User: What is the target, and where does the nanobody sit on it?

Target: MTEQKMRDEISRQVVEAFTRFQSLNEQIDAAARALDAAEEGLRLAQTRKDFAVGIVLETIQAEQDLTRTRLDYFKVIVEFNKAQYALSKATGKL

Starting nanobody: EVQLVESGGGLVQPGGSLRLSCAASGFTFSRYRMAWFRQAPGKEREFVAESIRLAPAYYGASVVGRFTMSRDDSKNTVYLQMNSLRAEDTAVYYCAARSPSSGSRRDYYWGQGTLVTVSS

Predicted structure:
């Protein structure tokens, strides 16, 4: 009974770590696509400004969007690496 | 025509270190996601590390804390520094690249691989 409870707890920890890993992996892909889109948005805003048909506000907004997207991506990377350390600890590798 | 050429594999003792390189051509290197994977005999291909130019690399659980990925955009090259090597690190190591517009992990371009053997 007590030994089985401990075995069940360890299995739950591993399942939870794998589930979090899968979720963060999907979030990395989504954040990377958002970053690529923000970089393209800035490139387009600069192009319209260069042709003297865009306004400075468009470029400023695109730069702000890119900065926010970079920070969101960095946050996801940090969470992913933390989850990997947690998984490694749960399986006894670190 | 994307080309990825790995090098630096070899035989190393447990606890040793090895640095892999991957030279890339045929795409805009700074925009692509660069990764390392490995495949041990009889096992599924395993994620090792990935880096996008604007962020630190992220790692698989089996290598985190021991492996460090880096990139040199001026040379279109990525590196994998492998420290504290163990027998279970024995595998063919693949360099991989995927387009920034990719929605699928099947969209990786793959190198031919370089063999790393960790044995006493």
């Amino acid at each position: 009974m007590t030994e089985q409870k401990m075995r069940d707890e360890i299995s739950r920890q591993v399942v939870e770590a794998f589930t979090r890993f899968q979720s963060l992996n999907e979030q990395i892909d989504a954040a990377a696509r958002a970053l690529d889109a923000a970089e393209e948005g800035l490139r387009l805003a600069q192009t319209r400004k260069d042709f003297a048909v865009g306004i400075v506000l468009e470029t400023i907004q695109a730069e702000q969007d890119l900065t926010r997207t970079r920070l969101d991506y960095f946050k996801v990377i940090v969470e992913f690496n933390k989850a990997q350390y947690a998984l490694s600890k749960a399986t006894g590798k670190l | 025509e994307v080309q990825l050429v790995e090098s630096g594999g070899g035989l190393v003792q447990p606890g040793g270190s090895l640095r892999l390189s991957c030279a890339a051509s045929g795409f805009t290197f700074s925009r692509y996601r660069m990764a390392w994977f490995r495949q041990a005999p009889g096992k599924e291909r395993e994620f090792v590390a990935e880096s996008i130019r604007l962020a630190p690399a992220y790692y698989g659980a089996s290598v985190v804390g021991r492996f460090t990925m880096s990139r040199d955009d001026s040379k279109n090259t990525v590196y994998l520094q492998m420290n504290s090597l163990r027998a279970e690190d024995t595998a063919v190591y693949y360099c991989a690249a995927r387009s920034p517009s990719s929605g699928s992990r099947r969209d990786y371009y793959w190198g031919q691989g370089t063999l790393v053997t960790v044995s006493s």

Expert: It is a TolC family protein from a Verrucomicrobiota bacterium. The site is helical, with an acidic stretch (Asp29, Asp36, Glu39), a hydrophobic patch (Ile28, Tyr73, Phe74, Ile77, Phe80) and a polar edge (Asn81, Gln84). Numbering is sequential along each chain, without an antibody scheme. All structures and outcomes here are model predictions, unverified by measurement.

User: Is the binder's Tyr58Phe variant predicted to bind better, worse or the same as the starting design, our running best?

Expert: The same, so it is not kept. Either ring at this CDR2 position rests against target Ile28, Ile77 and Phe80, suggesting that the hydroxyl is dispensable.

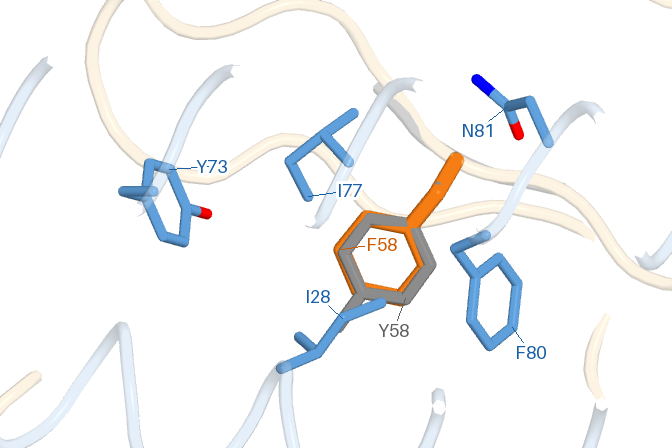
Tyr58Phe beside target Ile28, Ile77 and Phe80, with the old side chain gray, the new one orange and target residues blue. Only one of the repeated predictions is pictured each time, with dashes for its possible hydrogen bonds; some don't hold up in repeat predictions, and the text doesn't count them.

User: My colleague expects Tyr59Asn to bind more poorly than the running best. Do the predictions agree?

Expert: Yes, it fares worse. Tyr59 in CDR2 hydrogen-bonds through its backbone to target Asn81 and Gln84, whereas the variant has no reliable placement. The ring may help support that backbone.

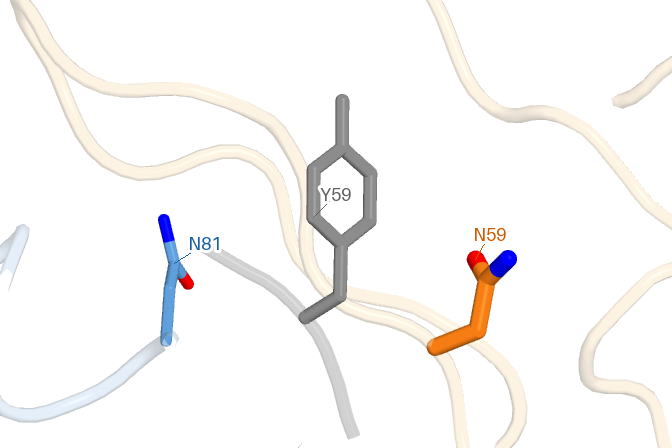
Tyr59Asn near target Asn81.

User: Does Tyr58Met/Arg98Pro strengthen or weaken the modelled complex?

Expert: It weakens it greatly, leaving no dependable docking. The pair removes both the ring on the hydrophobic patch and the salt bridge from CDR3's Arg98 to target Asp29. Either loss could be responsible.

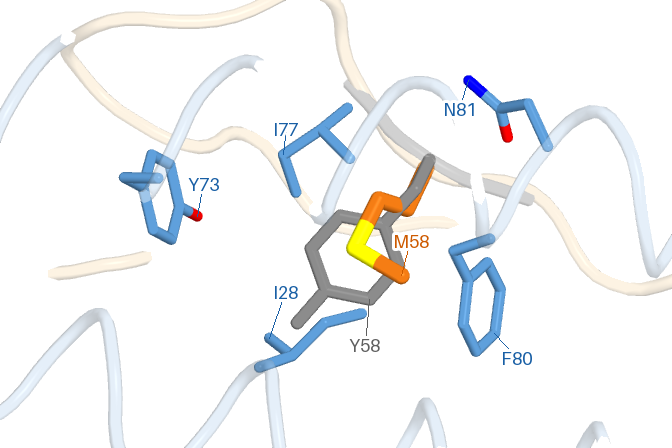
Tyr58Met near target Ile28, Ile77 and Phe80, with the variant overlaid on the earlier design's pose.

User: What happens to predicted affinity when Arg33Phe is introduced?

Expert: It rises, making this the running best. Binder Arg33 in CDR1 formed a salt bridge with target Asp29; phenylalanine instead lies against target Ala32. Binder Arg31 also gains a salt bridge to target Asp36, and Ala61 a backbone hydrogen bond to target Gln84. Covering a small nonpolar residue is plausibly worth more than the old charge pair.

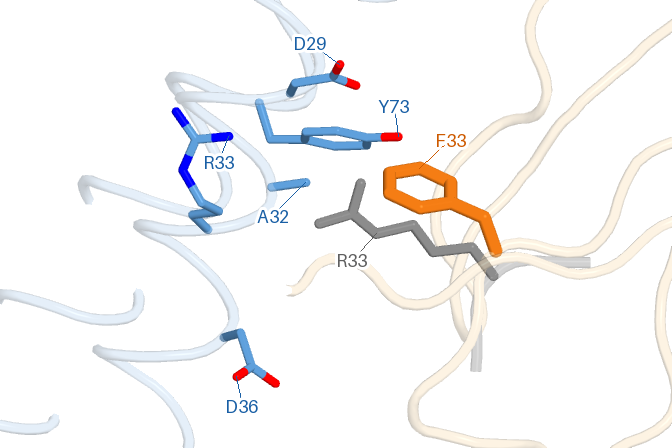
Arg33Phe beside target Asp29, Ala32 and Asp36.

User: How does Ala57Gln/Pro100Ile compare with the running best in predicted binding?

Expert: Far worse, with no settled pose. Ala57 in CDR2 made a backbone hydrogen bond to target Asn81, while Pro100 in CDR3 only grazed target Arg33. A longer side chain at 57 might crowd that close approach, but this pair cannot separate the effects.

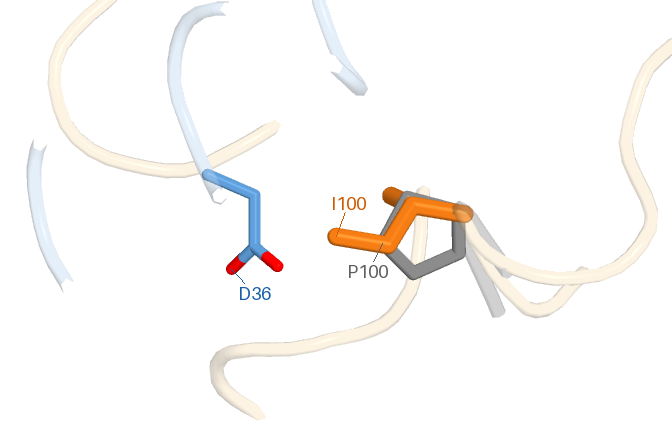
Pro100Ile near target Asp36.

User: Is my colleague right to expect poorer binding from Pro56Gly/Ser101Gly?

Expert: Yes, predicted binding is much poorer, and the placement becomes uncertain. Pro56 in CDR2 leaned on target Phe74, while Ser101 in CDR3 had no lasting contact. Two glycines may leave these loops too flexible.

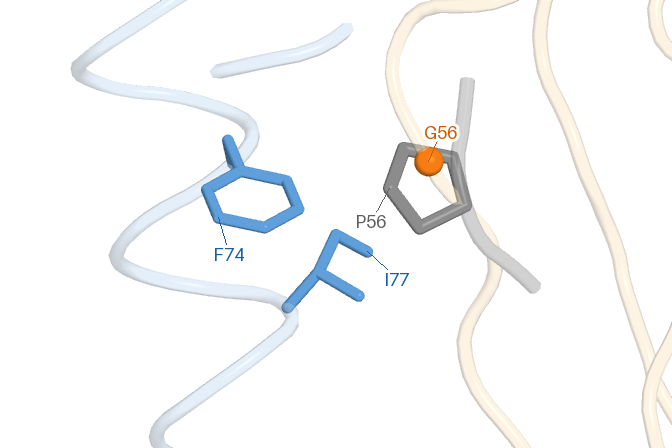
Pro56Gly near target Phe74 and Ile77.

User: Would Ser101Gly/Arg106Gly strengthen or weaken the predicted complex?

Expert: It weakens it sharply. Arg106 in CDR3 lay against target Asn25, hydrogen-bonded to its backbone and paired with target Asp29; glycine does none of this. Gly101 gains a backbone hydrogen bond to target Asp36, but Ala61 loses its own to target Gln84. Lost contacts and a looser loop could both contribute.

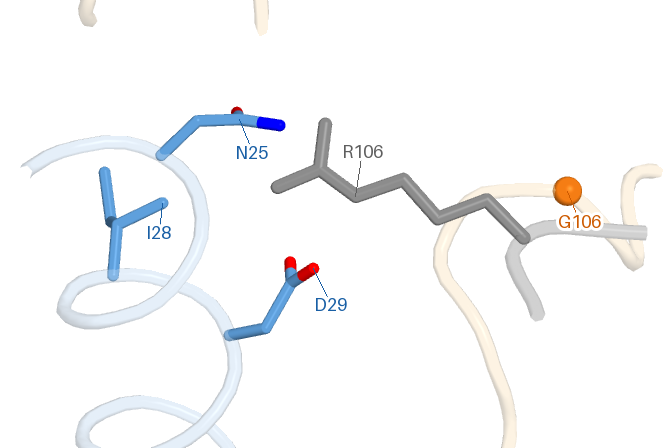
Arg106Gly near target Asn25, Ile28 and Asp29.

User: What does Ser101Ala/Asp107Tyr do to computed affinity?

Expert: It holds steady, so the running best stands. Neither CDR3 position engages the target consistently, before or after. Binder Arg105 takes over the salt bridge to target Asp29 from Arg106, suggesting that these neighbors can share a role.

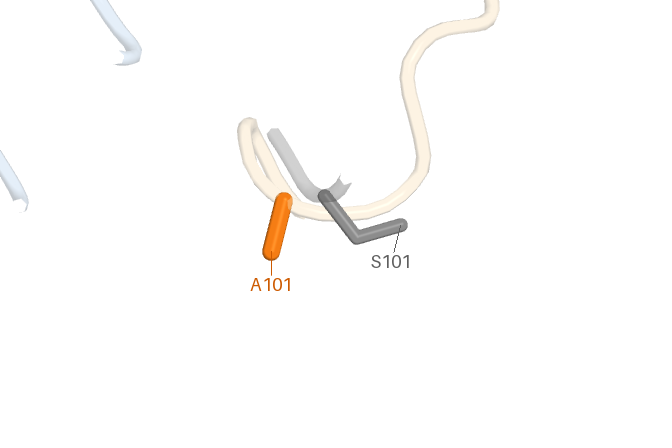
Ser101Ala, with no target residue close enough to be drawn.

User: Is Pro100Ile/Ser102Asn predicted to be better, worse or the same?

Expert: Better, and both substitutions join Phe33 in the running best. Where proline only brushed target Arg33, Ile100 nestles against target Ala32, Arg33 and Asp36, adding a backbone hydrogen bond to that arginine. Position 102 stays out of contact. The added packing is the likelier cause, though it is not isolated, and it makes Ala57Gln the stronger suspect in the earlier pair.

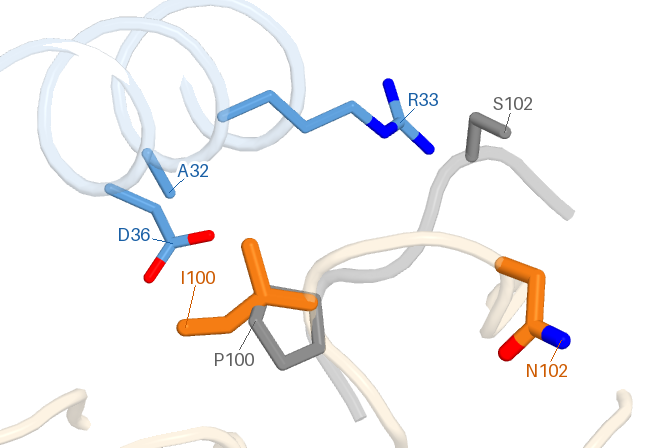
Pro100Ile/Ser102Asn near target Ala32, Arg33 and Asp36.

User: My colleague thinks Arg53Ile/Pro56Phe binds more poorly. Is that the prediction?

Expert: Yes, it does worse. Arg53 in CDR2 formed salt bridges with target Asp36 and Glu39, while isoleucine scarcely reaches Glu39. Phe56 still meets target Phe74, as proline did. Losing a polar partner for the acids or losing proline's rigidity could explain it.

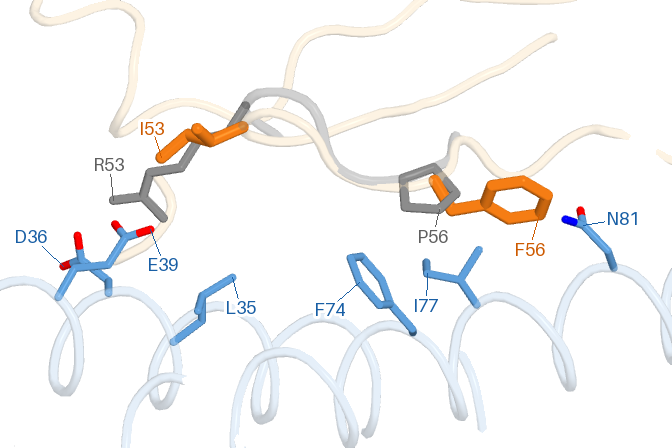
Arg53Ile/Pro56Phe near target Asp36, Glu39 and Phe74.

User: Does the model show Tyr59Asp/Ser101Gly strengthening or weakening the complex?

Expert: Weakening it severely, with no trustworthy pose. Tyr59 had backbone bonds to target Asn81 and Gln84, and Ser101 lightly touched target Arg33. Each variant containing Ser101Gly has fared far worse, but always with a second substitution, so its share is unclear.

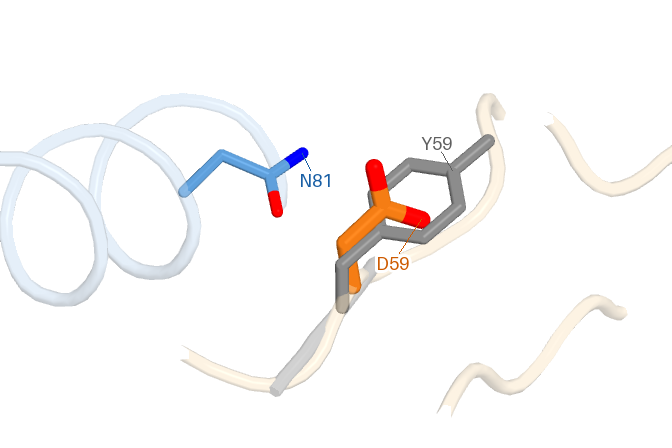
Tyr59Asp near target Asn81, with the variant superimposed on the earlier design's pose.

User: What happens to expected affinity with Ile52Leu/Tyr59Asp?

Expert: It falls. Leu52 in CDR2 keeps isoleucine's contact with target Tyr73 and adds Ala32. Asp59 retains both backbone bonds, but nearby framework Ala61 loses its hold on target Gln84 and Leu87. Together with Tyr59Asn, this suggests that tyrosine helps seat this edge, although Leu52 may contribute.

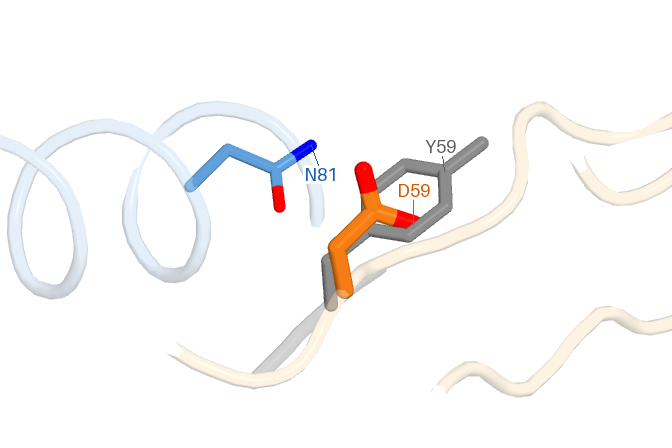
Tyr59Asp beside target Asn81.

User: Is Tyr58Leu better, worse or the same for predicted binding?

Expert: Worse. Leucine touches the same target Ile28, Ile77 and Phe80, so contact partners alone do not explain it. Since phenylalanine is tolerated, a broad aromatic ring probably fills this patch better than an aliphatic chain.

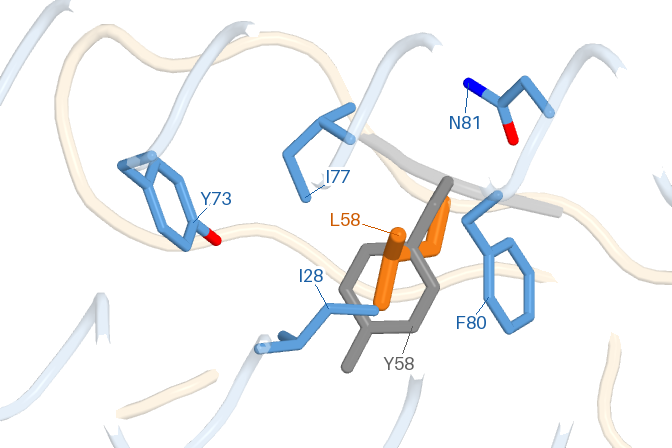
Tyr58Leu beside target Ile28, Ile77 and Phe80.

User: Should I believe my colleague that Arg53Lys binds more poorly?

Expert: No, predicted binding is comparable, and it is not adopted. Lysine preserves the salt bridges to target Asp36 and Glu39 and also touches Leu35. Either positive side chain seems adequate.

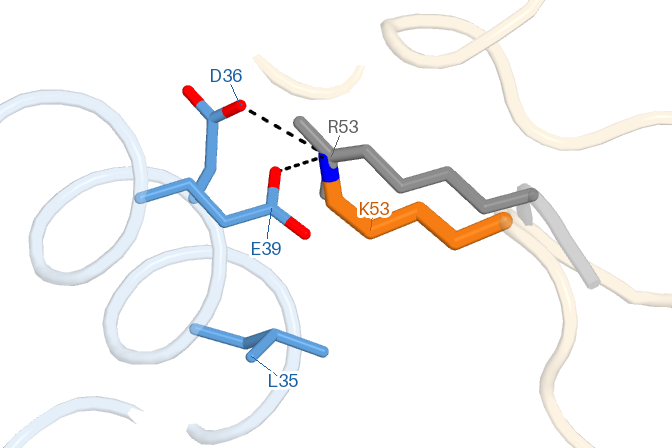
Arg53Lys beside target Leu35, Asp36 and Glu39.

User: Does Arg31Gln strengthen or weaken the computed complex?

Expert: It weakens it. Arg31 in CDR1 lies against target Asp36 and forms a salt bridge with it, whereas glutamine makes no lasting contact. Arginine's charge and reach both appear useful here.

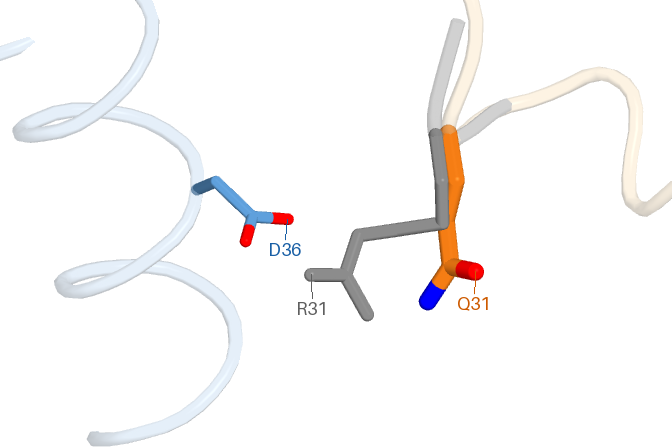
Arg31Gln near target Asp36.

User: How does predicted affinity respond to Arg53His?

Expert: It rises, and His53 enters the running best. A hydrogen bond to target Glu39 replaces the salt bridges to Asp36 and Glu39, while binder Arg106 takes over from Arg105 at target Asn25 and Asp29. The contacts do not clearly explain the gain. Perhaps a compact polar ring suffices, since binder Arg31 already pairs with target Asp36.

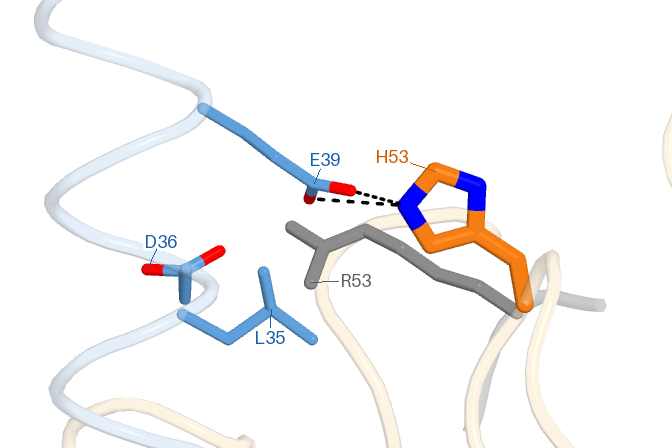
Arg53His beside target Leu35, Asp36 and Glu39.

User: Is Ser104His/Arg106Thr modelled as better, worse or the same?

Expert: The same, so it is left aside. His104 loses serine's faint contact with target Asp29 and Arg33, and Thr106 loses arginine's grip on target Asn25 and Asp29. Binder Arg105 steps in at both of the latter, apparently compensating. Losing Arg106 may therefore not fully explain the Ser101Gly/Arg106Gly result.

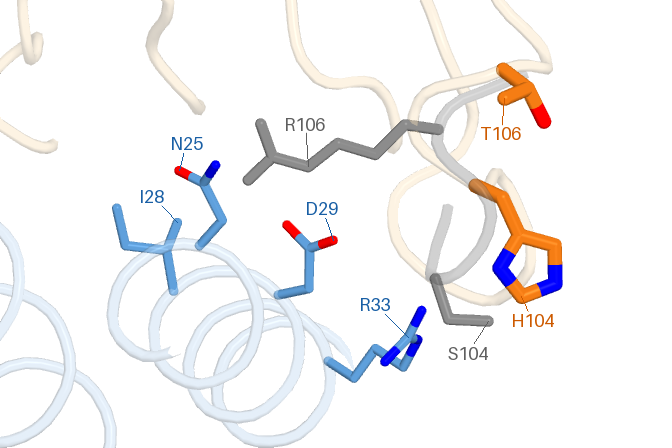
Ser104His/Arg106Thr near target Asn25, Asp29 and Arg33.

User: My colleague expects Pro56Tyr to bind more poorly. What is predicted?

Expert: Poorer binding, as your colleague expects. Proline touches target Phe74 and Ile77, but tyrosine keeps only Phe74, and binder Arg105 again replaces Arg106 at the interface. Proline's compact, rigid ring probably suits this spot, consistent with the glycine and phenylalanine variants.

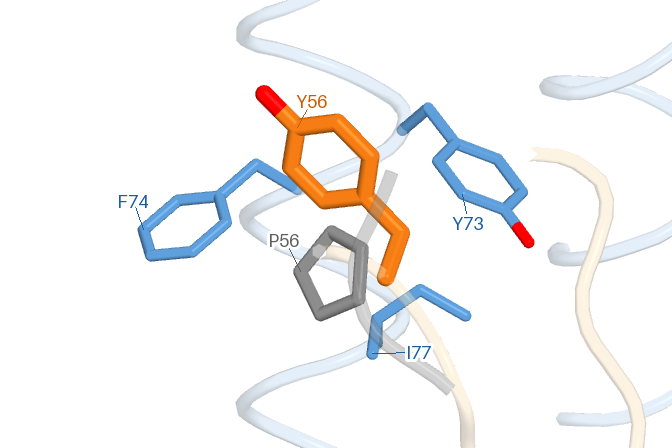
Pro56Tyr near target Tyr73, Phe74 and Ile77.

User: Which design is best overall?

Expert: The one carrying Arg33Phe/Arg53His/Pro100Ile/Ser102Asn. It is predicted to bind far better than the start, with a confidently modelled interface.

Final nanobody: EVQLVESGGGLVQPGGSLRLSCAASGFTFSRYFMAWFRQAPGKEREFVAESIHLAPAYYGASVVGRFTMSRDDSKNTVYLQMNSLRAEDTAVYYCAARSISNGSRRDYYWGQGTLVTVSS

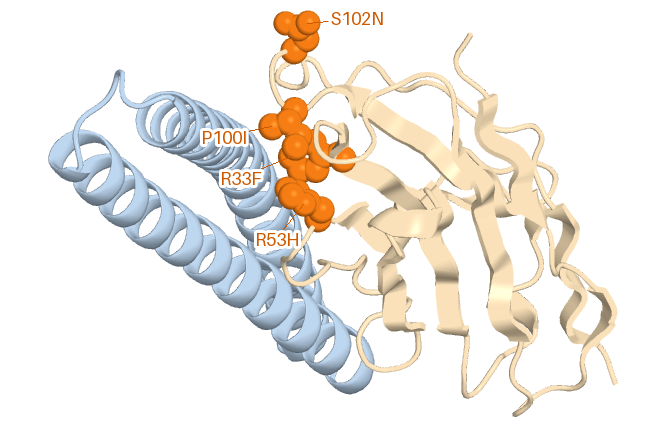
The whole final complex, with the target pale blue, the binder pale orange and side chains that differ from the start as orange spheres.

User: What does this target want from a binder?

Expert: The predictions favor a CDR2 fitted closely to the hydrophobic patch: an aromatic ring at 58 against target Ile28, Ile77 and Phe80, proline at 56 against Phe74 and Ile77, and Ile52 and Ala55 against Tyr73. Binder Ala57, Tyr59 and Ala61 secure the polar edge through backbone hydrogen bonds to target Asn81 and Gln84.

Around target Ala32, they favor nonpolar bulk from binder Phe33 and probably Ile100. The acids suit binder Arg31 at target Asp36, Arg98 and either Arg105 or Arg106 at Asp29, and a hydrogen-bond donor at 53 facing Glu39, with histidine the best of those tried.

They disfavor leucine at 58, large aromatics at 56, small polar residues at 59 and glutamine at 31. Glycines in the loops, Gln57, Ile53, Met58 and Pro98 also warrant caution, though each appears only in combination.